The binder, an antibody Fv, covers a patch of helix, strand and loop where hydrophobic side chains lie beside a run of acidic ones. This surface belongs to a DUF6888 domain-containing protein from Cyanobacteriota.

Target sequence: MPTVEQALSCVRVCQMLSNLYQQIYLFRYDSNYKTIFILARNDNNEELQIVIFANGIWRFIDDETQL

Starting design: VH: QVQLVQSGAEVKKPGASVKVSCKAFGYTFTYYGMHWVRQAPGQGLEWVGWIRPMAGGTQYAQKFQGRVTMTRDTSISTAYMELSRLRSDDTAVYYCARGNSLGSRTAMAYWGQGTMVTVSS VL: DIQMTQSPSSVSASVGDRVTIACQASQSISNKLNWYQQRPGKAPQLLIYFASNLHSGVPSRFSGSGSGTDFTLTINSLQPEDFATYYCQQSYSYPFTFGGGTKLEIK

Residues are numbered sequentially along each chain, not by an antibody scheme. Every structure and every effect on binding described here is computed rather than measured.

Trial 1 is heavy-chain G103N/R105Y. G103 grazes target L48 and F60, while R105 rests against target D62 and hydrogen-bonds to the backbone of D62, E64 and T65. Computed binding falls sharply, and the variant cannot be placed reliably. Asparagine may crowd a tight spot, or tyrosine may fail to replace arginine's bonds.

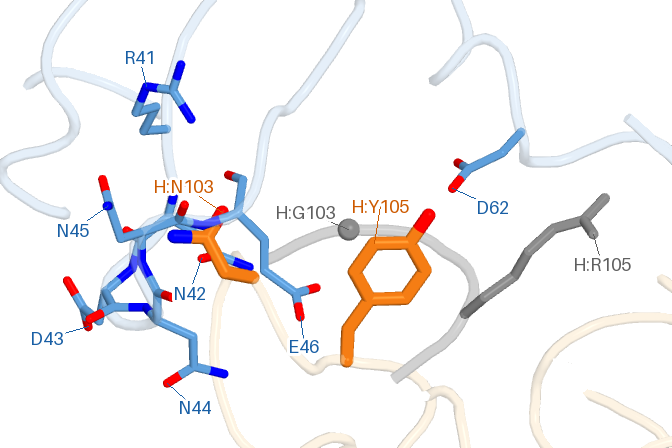
Heavy-chain G103N/R105Y overlaid on the earlier pose near target R41 to E46 and D62, with old side chains gray, new ones orange and target residues blue. Only one of the repeated predictions is pictured each time, with dashes for its possible hydrogen bonds; the discussion ignores those that don't recur across predictions.

Trial 2 makes heavy-chain G57N in CDR-H2, where glycine has no lasting contact with the target. The edit is predicted to improve binding greatly and is carried forward. N57 lies against target R59 and hydrogen-bonds to target D63. Heavy-chain A55 also meets target W58, although light-chain Y94 loses target E64. A short, neutral amide probably suits this gap between a basic and an acidic residue.

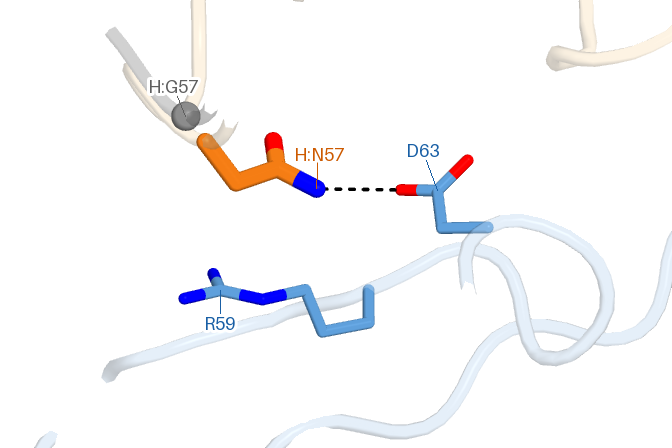
Heavy-chain G57N beside target R59 and D63.

Trial 3 is heavy-chain N57G/S104P. N57 engages target R59 and D63, and S104 both touches and hydrogen-bonds to D63. By the model, the variant is far less likely to bind than the best design so far, and its pose is uncertain. The likely cost is the loss of hydrogen-bond donors around D63, though proline may also distort CDR-H3.

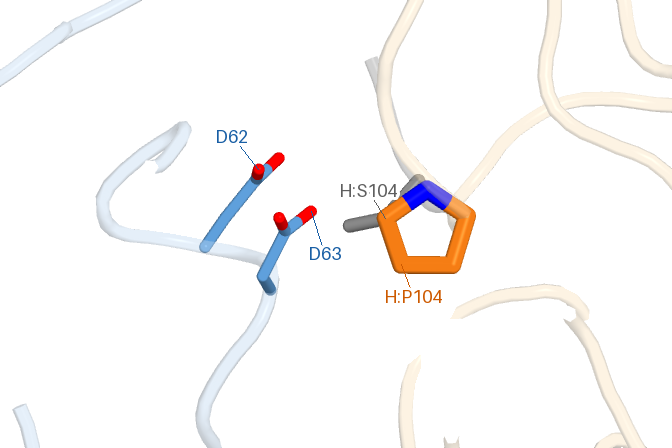
Heavy-chain S104P overlaid on the earlier pose near target D62 and D63.

Trial 4, heavy-chain N57D, puts an acid in place of the amide that contacts target R59 and D63. It is expected to reduce affinity substantially. D57 forms a salt bridge with R59 but has no bond to D63, and heavy-chain W50 and Q59 lose their D63 contacts too. Repulsion between the two carboxylates plausibly outweighs the new bridge: a charge has to suit all its neighbors.

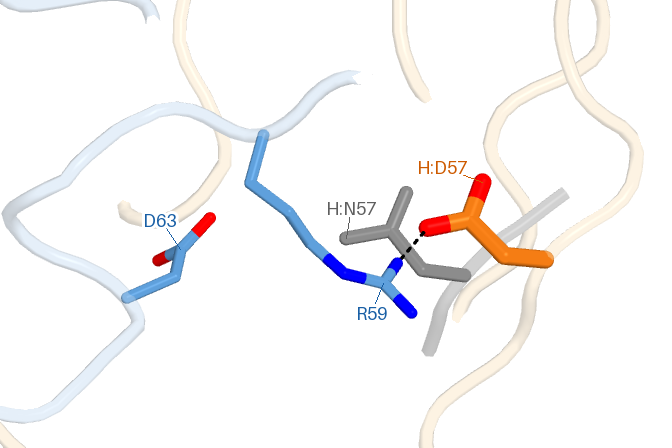
Heavy-chain N57D with target R59 and D63.

In trial 5, heavy-chain S101H replaces a CDR-H3 serine that hydrogen-bonds to target N42 and N44. Computed binding goes up, and the edit is kept. Histidine only brushes those asparagines, but heavy-chain N57 gains a bond to target E64, heavy-chain L102 trades target Q22 for F60, and light-chain Y94 settles against target D63. The benefit seems indirect, arising from a better fit elsewhere.

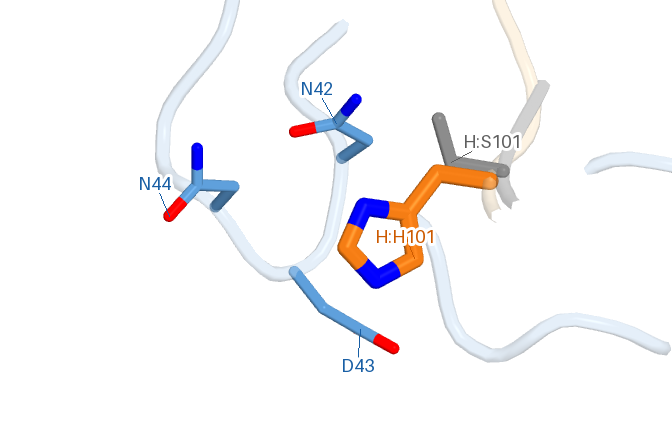
Heavy-chain S101H beside target N42, D43 and N44.

Trial 6 is heavy-chain R52K. The arginine lies against target W58 and F60 and forms a salt bridge with target D63. The edit is predicted to impair binding severely, and no dependable pose emerges. Positive charge alone is apparently insufficient, perhaps because arginine's flat guanidinium group can serve aromatic rings and a carboxylate at once.

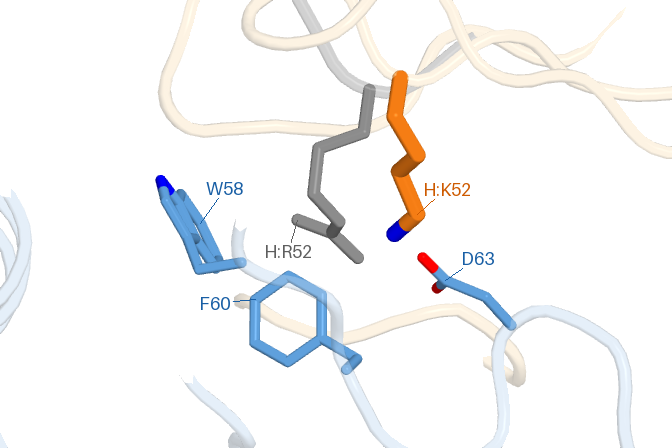
Heavy-chain R52K with target W58, F60 and D63.

Trial 7, heavy-chain Y31E, changes a CDR-H1 tyrosine that covers target M16, N19 and L20 and hydrogen-bonds to N19. Expected affinity drops steeply, and the new contacts cannot be assigned. A charged carboxylate is probably a poor substitute for a ring on this largely nonpolar helix face.

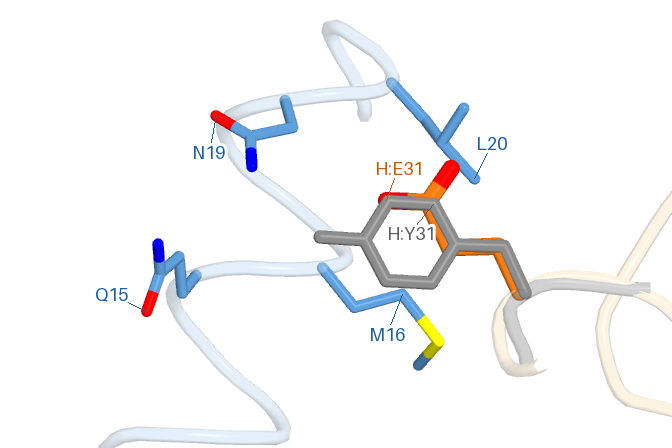
Heavy-chain Y31E overlaid on the earlier pose near target Q15, M16, N19 and L20.

Trial 8 makes heavy-chain W50I, replacing a tryptophan that presses against target D63. The model finds binding much less likely. Isoleucine makes no stable contact, heavy-chain R52 and A55 lose target W58, and heavy-chain N57 loses its bond to D63, although light-chain Y94 gains one. The broad indole may brace its neighbors as well as touch the target.

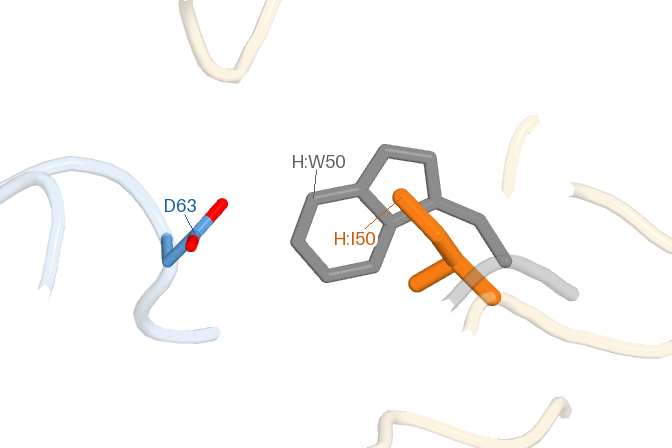
Heavy-chain W50I beside target D63.

Trial 9 combines heavy-chain R52I/S104H. R52 spans target W58, F60 and D63, while S104 sits against target D62 and D63, bonding to the latter's side chain and backbone. Computed binding goes far down. Both new residues contact only F60, heavy-chain W50 loses D63, and heavy-chain N57 loses its bonds to target D63 and E64. The weakened network around D63 is the likely cause, though the two edits' shares cannot be separated.

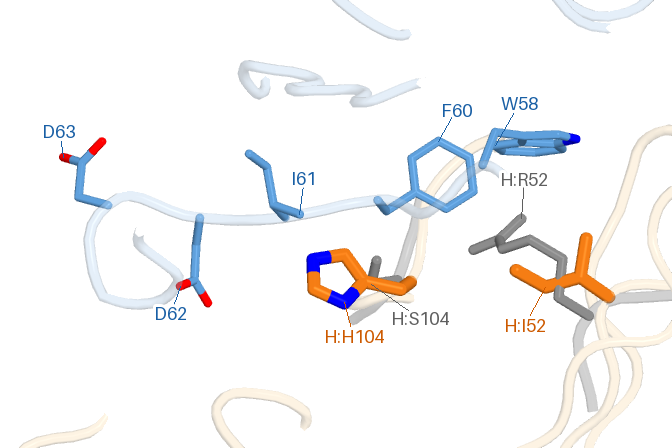
Heavy-chain R52I/S104H with target W58 and F60 to D63.

Trial 10 pairs heavy-chain H101I with light-chain N53S. H101 lightly touches target N42 and N44, and N53 just reaches N44. The pair is expected to enhance affinity, and both edits are carried forward. I101 skims target N42, D43 and N44, while S53 has no persistent contact. These contacts do not explain the gain, and neither edit can be credited alone.

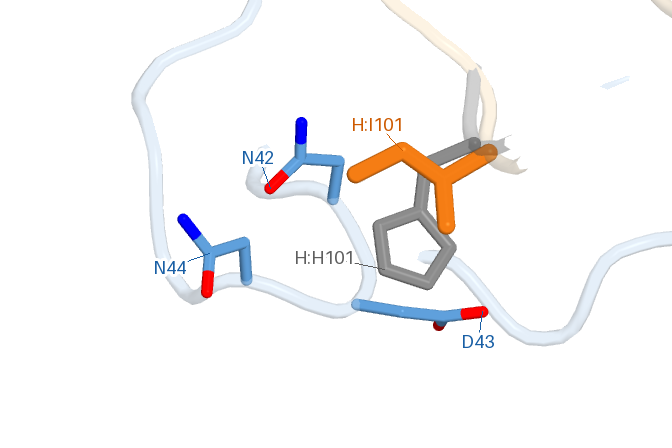
Heavy-chain H101I beside target N42, D43 and N44.

Trial 11 joins heavy-chain W50H with light-chain S93Y. W50 rests on target D63, and S93 hydrogen-bonds to target Q66 and the L67 backbone. Against the best design so far, a large loss of binding is predicted. H50 no longer holds D63, and Y93 leans on L67 without serine's bonds. Heavy-chain R52 loses target W58, heavy-chain N57 its bond to target E64, and light-chain Y94 its bond to the D63 backbone. The change at heavy-chain 50 echoes trial 8, but either edit could contribute.

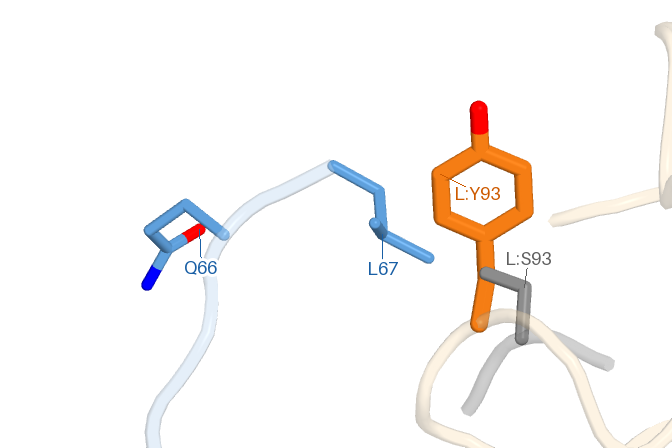
Light-chain S93Y with target Q66 and L67.

Trial 12 is heavy-chain Y31I/S104E. Y31 covers target M16, N19 and L20, and S104 nestles against target D62 and D63. This variant is much less likely to bind, by the model, and has no trustworthy pose. Glutamate would bring negative charge beside two aspartates, and isoleucine cannot reproduce tyrosine's bond to N19, so both may hurt.

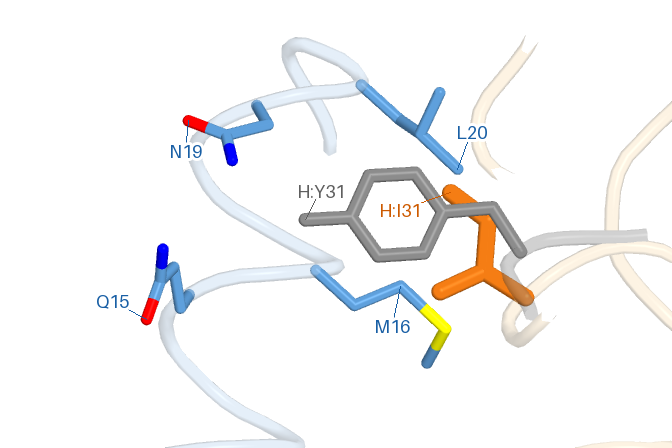
Heavy-chain Y31I overlaid on the earlier pose near target Q15, M16, N19 and L20.

Trial 13, heavy-chain R52V, returns to the arginine that contacts target W58, F60 and D63. The edit is expected to reduce affinity greatly, and the complex is left unresolved. Valine has neither the reach nor the charge of arginine, and taken with R52K, this suggests that the position depends on arginine's particular shape and chemistry.

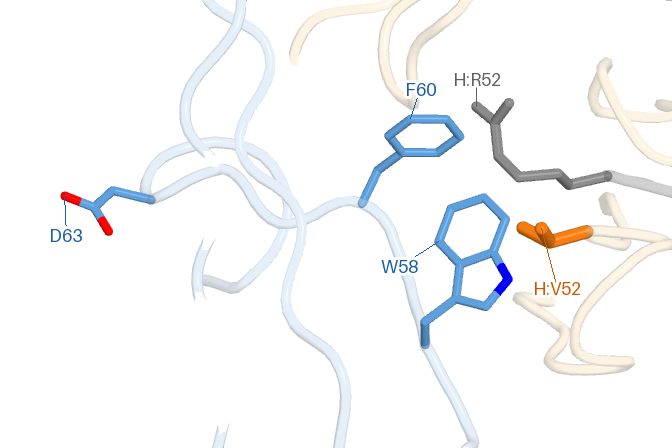
Heavy-chain R52V with target W58, F60 and D63.

Trial 14 combines heavy-chain G103M with light-chain F50I. G103 lies just within reach of target N42, L48 and F60, and F50 rests on target N44. Computed binding drops a long way, with no reliable placement. Both variants that enlarge G103 fare badly, which suggests limited room, but each carries a second edit.

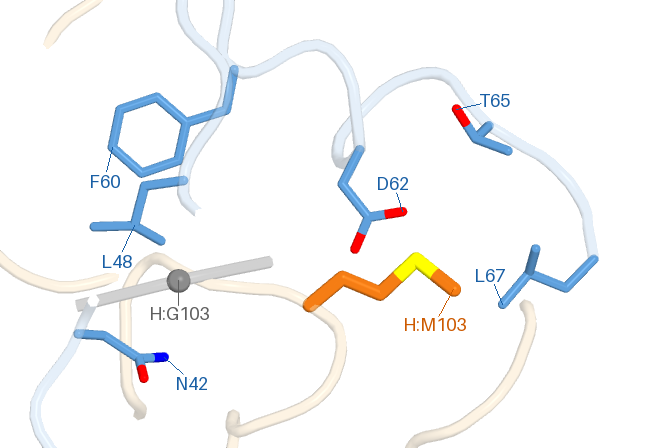
Heavy-chain G103M overlaid on the earlier pose near target N42, L48, F60, D62, T65 and L67.

Trial 15 makes heavy-chain M54V/I101L. M54 stretches across target R12, M16 and W58, while I101 skims target N42 to N44. The pair is predicted to impair binding strongly. V54 keeps only W58, and L101 makes the same light contacts as isoleucine. Heavy-chain Y31 no longer packs against target N19, and heavy-chain R52 and A55 lose W58. Shortening the methionine looks the likelier cause, though it is not tested alone.

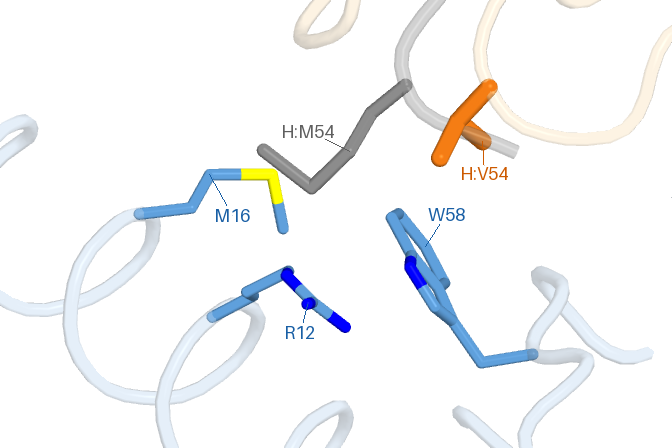
Heavy-chain M54V with target R12, M16 and W58.

The best design overall comes from trial 10. Relative to the start, it carries heavy-chain G57N/S101I and light-chain N53S, and it is predicted to bind far better, with a confidently modelled interface.

Final design: VH: QVQLVQSGAEVKKPGASVKVSCKAFGYTFTYYGMHWVRQAPGQGLEWVGWIRPMAGNTQYAQKFQGRVTMTRDTSISTAYMELSRLRSDDTAVYYCARGNILGSRTAMAYWGQGTMVTVSS VL: DIQMTQSPSSVSASVGDRVTIACQASQSISNKLNWYQQRPGKAPQLLIYFASSLHSGVPSRFSGSGSGTDFTLTINSLQPEDFATYYCQQSYSYPFTFGGGTKLEIK

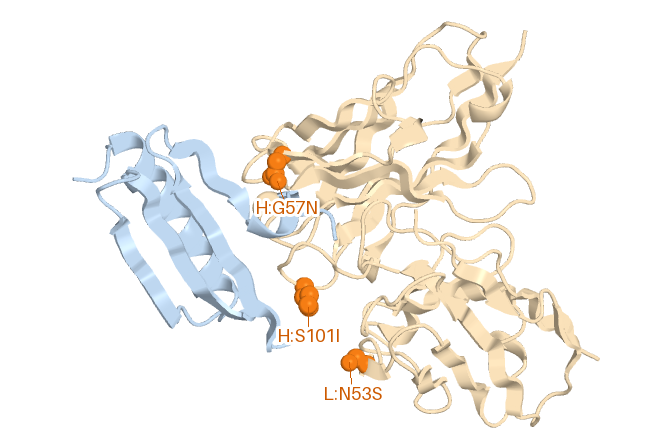
The whole final complex, with the target pale blue, the binder pale orange and side chains that differ from the start as orange spheres.

The predictions favor a binder that surrounds target D63 with complementary partners. On the heavy chain these are arginine at 52, a broad tryptophan at 50, and neutral hydrogen-bond donors in N57, Q59 and S104, with R105 pairing with neighboring target D62. The nonpolar surface formed by target M16, L20, L48, W58 and F60 is matched by aromatic or aliphatic side chains, namely heavy-chain Y31, M54 and L102. At the edge, light-chain K32 pairs with target E46, and light-chain S93 and Y94 hydrogen-bond to the target's tail. Heavy-chain 101 appears not to need hydrogen bonds of its own.

The predictions disfavor acids at heavy-chain 31 and 57, a smaller side chain at heavy-chain 50, and even lysine in place of heavy-chain R52. On the weaker evidence of paired edits, they also favor keeping heavy-chain 54 long, 103 as glycine and 104 as serine.